# Refining a minibinder against a Streptococcus merionis PTS IIA domain

The binder covers a surface made of a hydrophobic helix face and several neighbouring loops, edged with polar and charged side chains. This surface belongs to the PRD domain/PTS system IIA domain-containing protein of Streptococcus merionis, and the 71-residue minibinder meets it with helices 1 and 4. All structures and binding effects described here are computed, not measured.

Target sequence: MRFRSSSQKNFPIYYPMLNQHFNSKEDLLVETSKKLEDEGFVTNKFSESLLERERLGSTEFPLGVAIPHGKPSFVNKTFVAVITLITKIKWYESFVDTIFLVGIAKKDMEWTREIVSNIYRFINDKEELKKLKNKKSNKEVVKILYGKN

Starting binder: DKEISIKNLAKLAYDFIKDFSDDDDDHDDSDDDEALRIMRNVADSDADDLEEQGIDDPDWLLEIFAKYIKR

Modelled complex:
Amino acid sequence: MRFRSSSQKNFPIYYPMLNQHFNSKEDLLVETSKKLEDEGFVTNKFSESLLERERLGSTEFPLGVAIPHGKPSFVNKTFVAVITLITKIKWYESFVDTIFLVGIAKKDMEWTREIVSNIYRFINDKEELKKLKNKKSNKEVVKILYGKN
Amino acid sequence: DKEISIKNLAKLAYDFIKDFSDDDDDHDDSDDDEALRIMRNVADSDADDLEEQGIDDPDWLLEIFAKYIKR
């Protein structure tokens, strides 16, 4: 049984990176992937898998959101990095300021529906996204992501 | 608009299904084809076509996605 308030176990792990600045999509993907690698979430091959996916087509969504993702075989621990930007960056054809960077380990595939459904909430509802973007602390953002308002 | 929103959900679900299929060489084309076809069709359809077909229920689409994932 998993405790929602447990300091040791929340699934998926939400990794907030608030009020960031990046010069480009590629810098964001590479630098974030390196940080995740250093913390044991992904292998060193994850960053190239992110870039390979971007070359296949857009990962931009409405409301200034992007949802980049990489190959499951390079993910050790399932995560969603939630990145908010001080200044929007060009993603594909539009500009984004909120990025949900997703890595789902093969062993956790059954959780994909719930991750997709939660992210869908933020690309389908301007007010929900606004609540997320207005929070100043990682703790508050994580509460919204788990639905604890 | 509900039809536009469900297109975004289908696109997102398709992207994750595709990543799992491409990363795993153990593929079952008959079942993959059904869920992938539905997700791609919804993602690629214009809003007027989806409205005519009555396709506007995100829970329906998520259930198709969930069945694929559990396989």
């Amino acid at each position: 049984m998993r405790f929602r308030s447990s300091s040791q176990k929340n699934f998926p792990i939400y990794y907030p990176m608030l009020n960031q600045h990046f010069n480009s999509k590629e810098d964001l993907l590479v630098e974030t992937s390196k940080k995740l690698e250093d913390e044991g979430f992904v292998t060193n091959k994850f960053s190239e898998s992110l870039l390979e996916r971007e070359r296949l087509g857009s990962t931009e969504f409405p409301l200034g959101v992007a949802i980049p993702h990489g190959k499951p075989s390079f993910v050790n621990k399932t995560f969603v990095a939630v990145i908010t930007l001080i200044t929007k960056i060009k993603w594909y054809e539009s500009f984004v300021d909120t990025i949900f960077l997703v890595g789902i380990a093969k062993k956790d595939m059954e959780w994909t529906r719930e991750i997709v459904s939660n992210i869908y909430r933020f690309i389908n509802d301007k007010e929900e996204l606004k609540k997320l973007k207005n929070k100043k602390s990682n703790k508050e953002v994580v509460k919204i992501l788990y639905g604890k308002n | 608009d509900k039809e536009i929103s469900i297109k975004n959900l289908a696109k997102l679900a398709y992207d994750f299904i595709k990543d799992f299929s491409d990363d795993d060489d153990d593929h079952d084309d008959s079942d993959d084809d059904e869920a992938l076809r539905i997700m791609r069709n919804v993602a690629d359809s214009d809003a007027d076509d989806l409205e005519e077909q009555g396709i506007d229920d995100p829970d329906w689409l998520l259930e198709i996605f969930a069945k694929y994932i559990k396989r």

Mutations always refer to the binder. Each design is built from, and compared with, the best one so far, called the working design.

## Helix 1 and its contacts

The first design combines p.Leu12Val and p.Asp15Ser and is predicted to diminish binding. Val12 still touches target Phe61, Ile67 and Val116, though with a shorter side chain. Ser15 hydrogen-bonds to target Arg53 where Asp15 forms a salt bridge. Looser packing or the lost charge pair could be responsible, and neither mutation is kept.

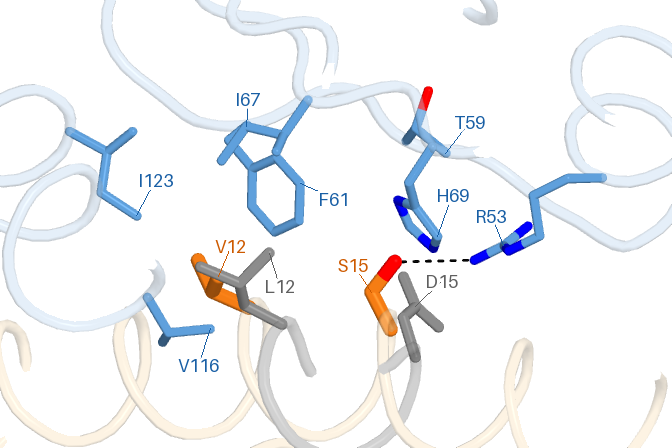
p.Leu12Val and p.Asp15Ser near target Arg53, Phe61, Ile67 and Val116, with old side chains gray, new ones orange and target residues blue. Here and below, any dashes link polar atoms that lie close in one sampled model; some don't hold up in repeat predictions, and the text doesn't count them.

With p.Leu9Ala, p.Phe20Met and p.Ile69Met, the modelled interaction gets weaker. Ala9 still reaches target Tyr120, and Met69 moves from target Glu110 to Thr112. Met20 keeps target Pro72 and Met109 but loses Ile104 and Thr112, so the flat ring may fill this site better. The starting binder remains the working design.

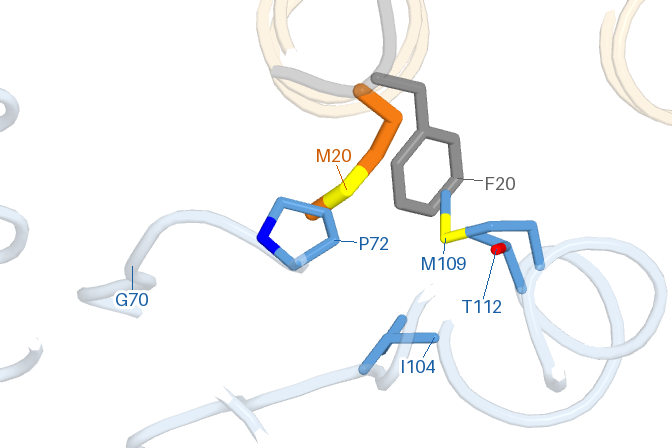
p.Phe20Met beside target Pro72, Ile104, Met109 and Thr112.

Pairing p.Ser5Lys with p.Ser30Asp is predicted to boost binding. Ser5 hydrogen-bonds to target Asn124, whereas the longer Lys5 lies against both Asn124 and Tyr120. Position 30, in helix 2, has no lasting target contact either way, while binder Asp19 gains a salt bridge to target Arg53. The source of the gain is unclear, and both mutations enter the working design.

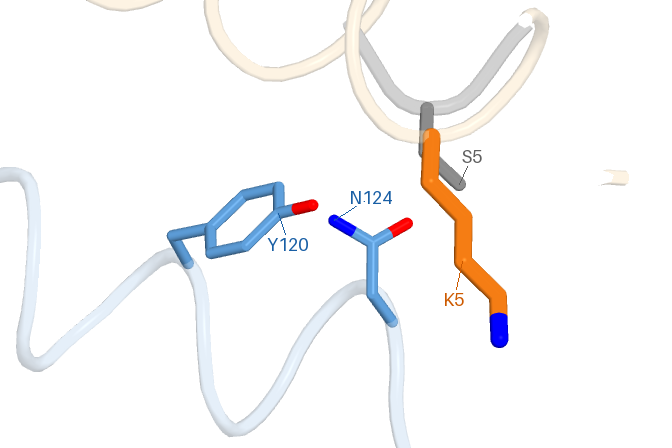
p.Ser5Lys beside target Tyr120 and Asn124.

The trio p.Asn8Thr, p.Phe20Trp and p.Pro58Trp is computed to be highly unfavorable and is dropped. The original residues touch target Pro62, the patch around Pro72, and Tyr120, respectively. Two bulky indoles may crowd the interface, but the variant has no reliable bound structure in which to check this.

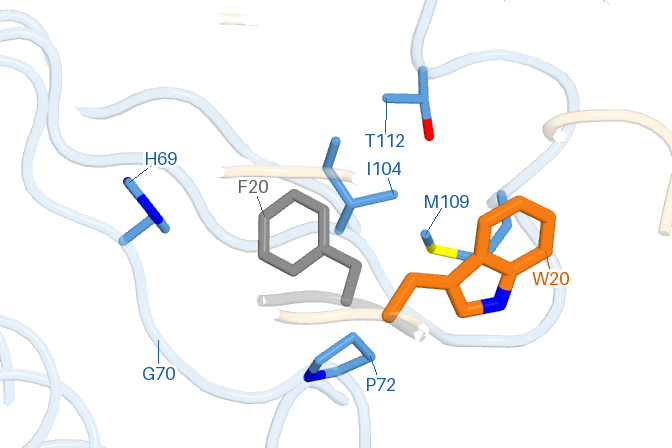
p.Phe20Trp with target His69, Pro72, Ile104 and Met109.

## The hydrophobic core and its border

A design carrying p.Asp19Ala, p.Glu63Asp and p.Ile69Met is predicted to be advantageous. Ala19 gives up a salt bridge to target Arg53 and a hydrogen bond to His69. In helix 4, Asp63 gains a salt bridge to target Arg113, and Met69 rests against target Met109 while making a backbone hydrogen bond with Glu110. These gains may outweigh the losses, and all three mutations are carried forward.

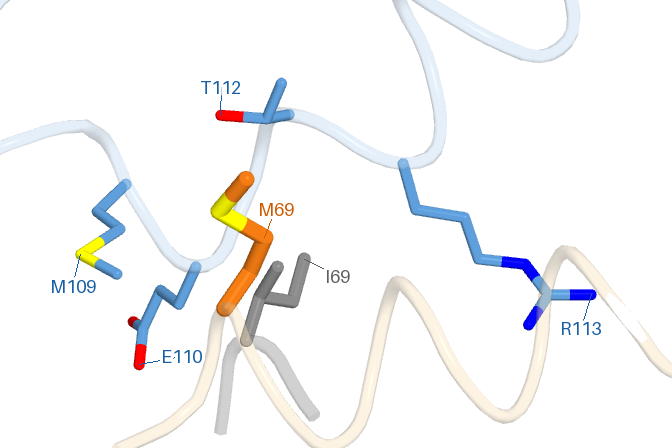
p.Ile69Met among target Met109, Glu110, Thr112 and Arg113.

On its own, p.Leu12Phe is predicted to diminish binding sharply. The ring meets the same target residues as leucine (Phe61, Ile67, Val116 and Ile119), but binder Phe16 loses target Val116 and binder Phe20 loses Ile104. The extra bulk probably displaces its neighbours. Leu12 stays, having now fared better than designs with a smaller or a larger residue.

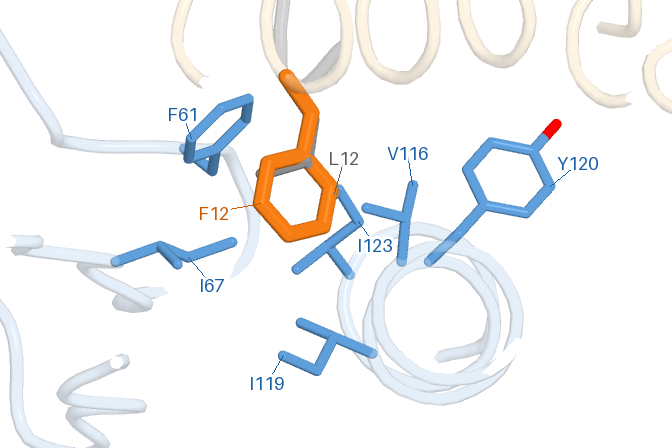
p.Leu12Phe surrounded by target Phe61, Ile67, Val116 and Ile119.

After p.Phe16Trp and p.Tyr68Leu, the modelled interaction gets much weaker. Trp16 retains target His69, Val102, Ile104 and Val116 and adds Thr112, while Leu68 loses tyrosine's contact with target Met109. Crowding at 16 or the gap at 68 could explain the result, and both are discarded.

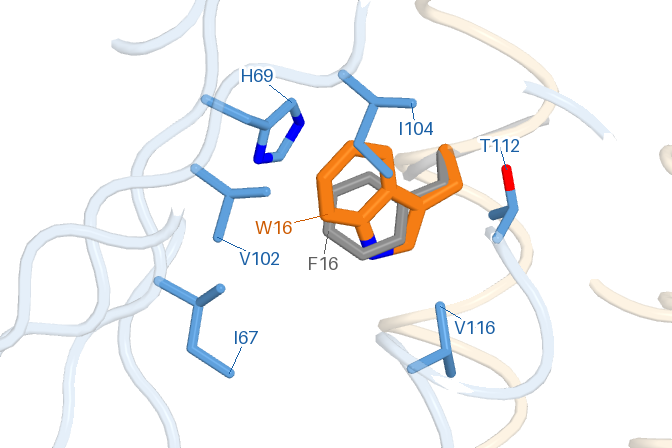
p.Phe16Trp facing target His69, Val102, Ile104, Thr112 and Val116.

Introducing p.Phe20Trp with p.Ala66Leu is predicted to be very damaging. Trp20 trades target Ile104 for Lys106, and Leu66 touches target Glu110 as well as Arg113. Binder Tyr68 loses target Met109, and two backbone hydrogen bonds from helix 4 disappear, suggesting that the added volume shifts this helix. Neither is retained.

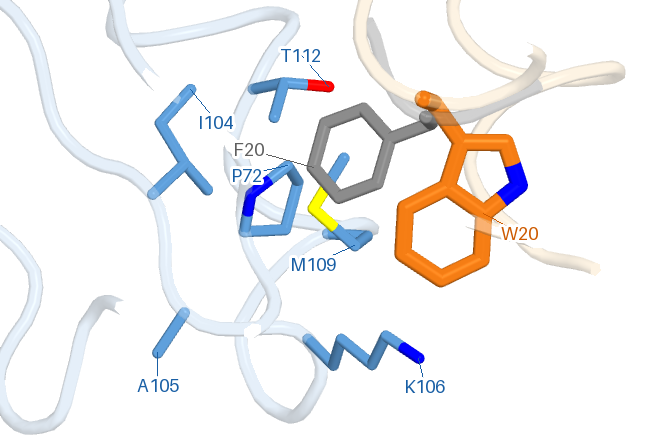
p.Phe20Trp near target Pro72, Ile104, Lys106 and Met109.

## Helix 4 and the ends of helix 1

Together, p.Asp59Glu and p.Leu62Ile are predicted to be tolerated, with essentially no change. Either acid forms a salt bridge to target Arg113, and Ile62 still touches that arginine, although the backbone hydrogen bond to it is gone. These conservative swaps leave the working design as it is.

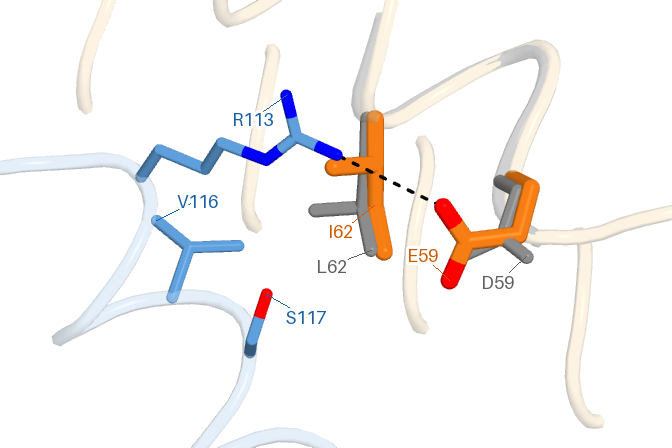
p.Asp59Glu and p.Leu62Ile by target Arg113, Val116 and Ser117.

For p.Asp23Tyr with p.Leu62Asn, the computed effect is strongly unfavorable. Asp23 hydrogen-bonds to the side chain and backbone of target Ser73 and pairs with Lys106, whereas Tyr23 only leans on target Lys71 and Pro72. The polar Asn62 merely grazes target Arg113 and Ser117. Both losses plausibly matter, and the pair is set aside.

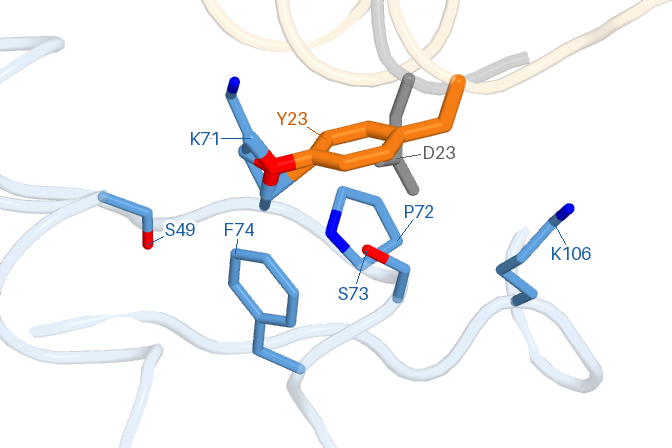
p.Asp23Tyr alongside target Lys71, Pro72, Ser73 and Lys106.

The combination of p.Leu9Tyr and p.Asp23Val is predicted to diminish binding greatly and is not kept. Tyr9, like leucine, touches target Tyr120. Val23 contacts target Pro72 and Lys106, with a backbone hydrogen bond to the latter, but loses the salt bridge and the bonds to Ser73. This again suggests a need for the carboxylate, though it is never replaced alone.

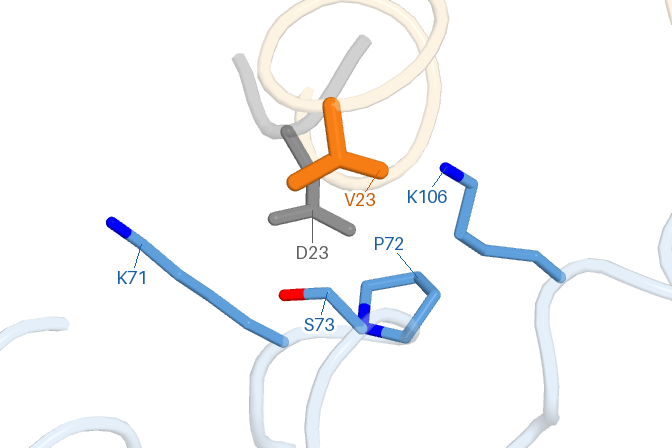
p.Asp23Val next to target Pro72, Ser73 and Lys106.

When p.Leu9Pro accompanies p.Leu62Phe, the modelled interaction gets far weaker, and the working design stands. The leucines contact target Tyr120 and Arg113, respectively, but their replacements cannot be assessed because the binder's placement is uncertain. Proline lacks a backbone amide hydrogen and may disrupt helix 1, which could mask any effect of Phe62.

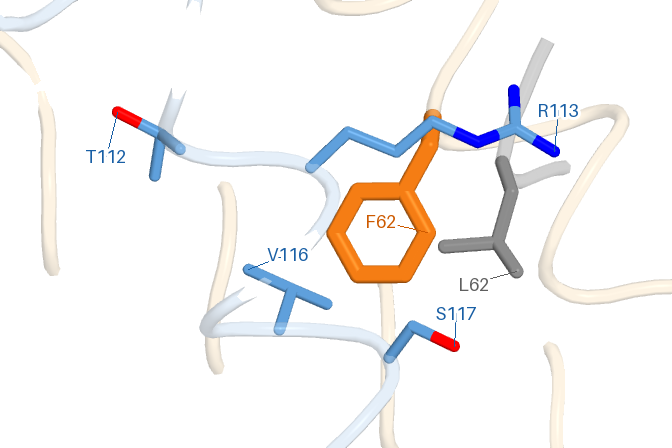
p.Leu62Phe near target Arg113, Val116 and Ser117, with the variant superimposed on the earlier design's pose.

The reversion p.Lys5Ser is computed to be about neutral. Serine replaces lysine's packing against target Tyr120 and Asn124 with hydrogen bonds to both. Lys5 stays, although it appears dispensable in this background.

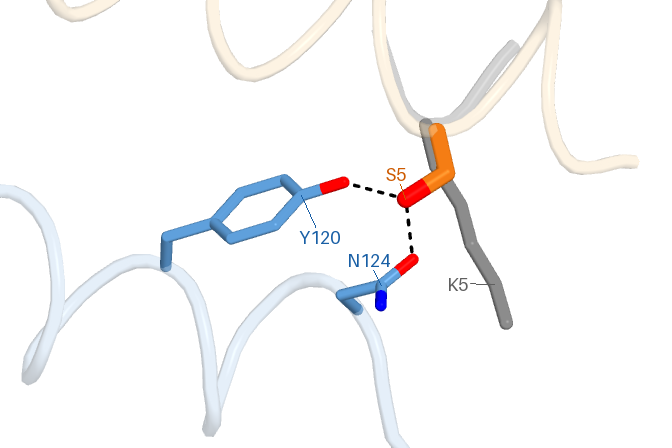
p.Lys5Ser with target Tyr120 and Asn124.

## The target's helix face and nearby loop

The single mutation p.Phe65Leu is predicted to boost binding. Leucine meets the same target residues as the ring (Thr112, Arg113 and Val116), while binder Phe16 gains contacts with target Ile67 and Thr112. The smaller side chain may let the core settle more closely. Leu65 joins the working design.

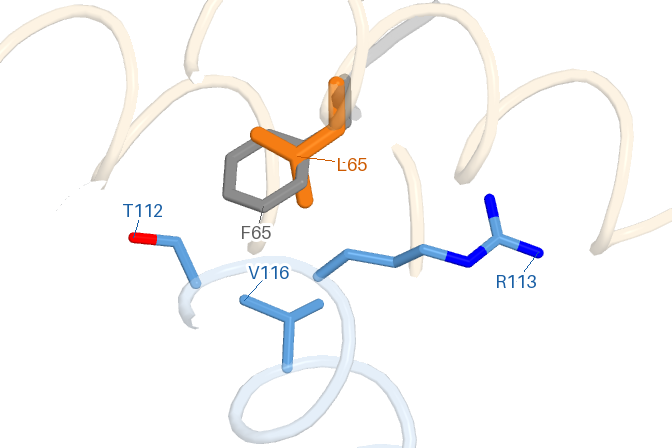
p.Phe65Leu against target Thr112, Arg113 and Val116.

With p.Ala47Pro and p.Leu62Phe, the modelled interaction gets stronger. Position 47, in helix 3, makes no persistent target contact before or after. Phe62 extends leucine's coverage of target Arg113 and Ser117 to Val116 and Tyr120, perhaps offsetting the loss of salt bridges from binder Asp59 and Asp63 to Arg113. Both mutations are adopted. The result points toward Pro9 as the earlier problem, although the background has also changed.

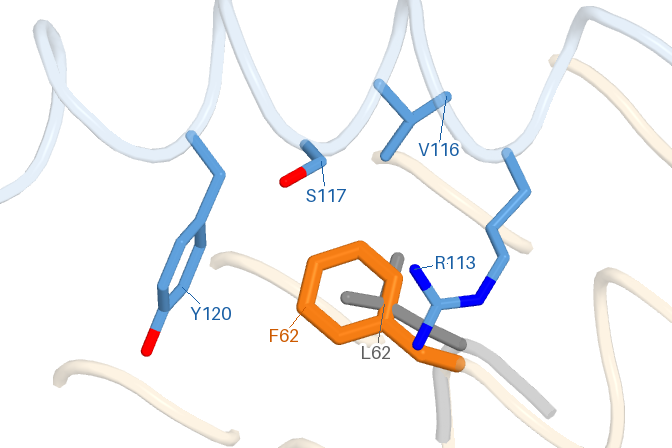
p.Leu62Phe across target Arg113, Val116, Ser117 and Tyr120.

Next, p.Trp60Tyr and p.Ala66Gly are predicted to leave binding about the same. Neither aromatic at 60 steadily touches the target, and glycine only brushes target Arg113, where alanine's methyl group rests. That small contact seems to matter little, and the working design is unchanged.

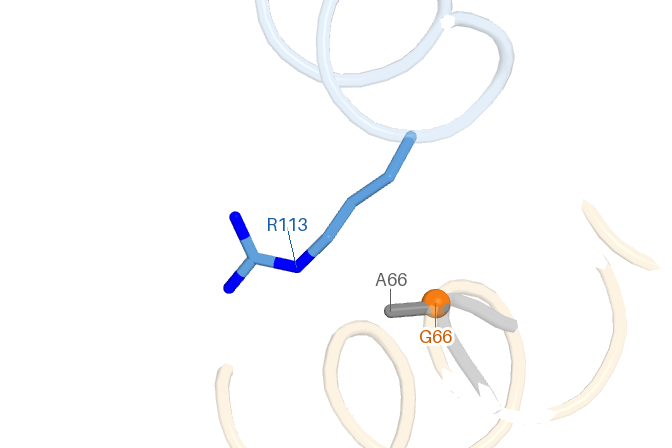
p.Ala66Gly beside target Arg113.

The pair p.Glu3Ala and p.Asn8Leu is predicted to be severely damaging and is rejected. Position 3 stays clear of the target. Asn8 touches target Pro62 and hydrogen-bonds to Asn124, whereas Leu8 contacts Phe61 instead, and binder Lys11 loses its hold on target Glu60 and Phe61. The polar amide may help align helix 1.

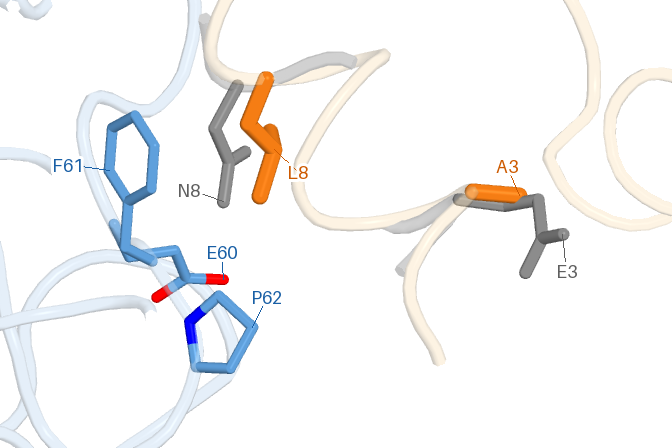
p.Glu3Ala and p.Asn8Leu with target Glu60, Phe61 and Pro62, the old binder superimposed on the new pose.

## What this surface asks of a binder

The best design overall carries p.Ser5Lys, p.Asp19Ala, p.Ser30Asp, p.Ala47Pro, p.Leu62Phe, p.Glu63Asp, p.Phe65Leu and p.Ile69Met. It is predicted to bind far better than the starting binder, with a confidently modelled interface.

Final binder: DKEIKIKNLAKLAYDFIKAFSDDDDDHDDDDDDEALRIMRNVADSDPDDLEEQGIDDPDWLFDILAKYMKR

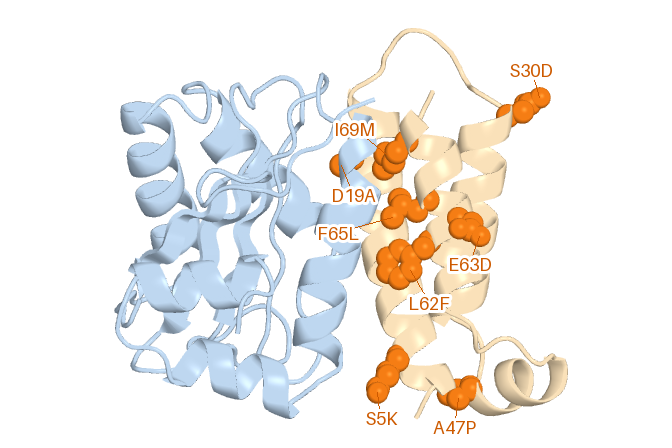
The final complex, with the target pale blue, the binder pale orange and side chains that differ from the start as orange spheres.

The predictions favor a hydrophobic core of well-matched sizes. In helix 1, Leu12 fits among target Phe61, Ile67, Val116 and Ile119, Phe16 reaches target Val102 and Ile104, and Phe20 covers target Pro72 and Met109. In helix 4, Phe62 and Leu65 lie over target Arg113 and Val116, while Tyr68 and Met69 meet target Met109.

Around this core, the favored designs keep acids at binder positions 15 and 23, opposite target Arg53 and Lys106, and asparagine at 8, opposite target Asn124. Binder positions 5, 59 and 60 appear more permissive.

The predictions argue most directly against phenylalanine at 12. With less certainty, because these mutations come in combinations, they also disfavor tryptophan at 16 or 20, a bulky residue at 66, proline within helix 1, asparagine at 62, and hydrophobic replacements for Asn8 or Asp23.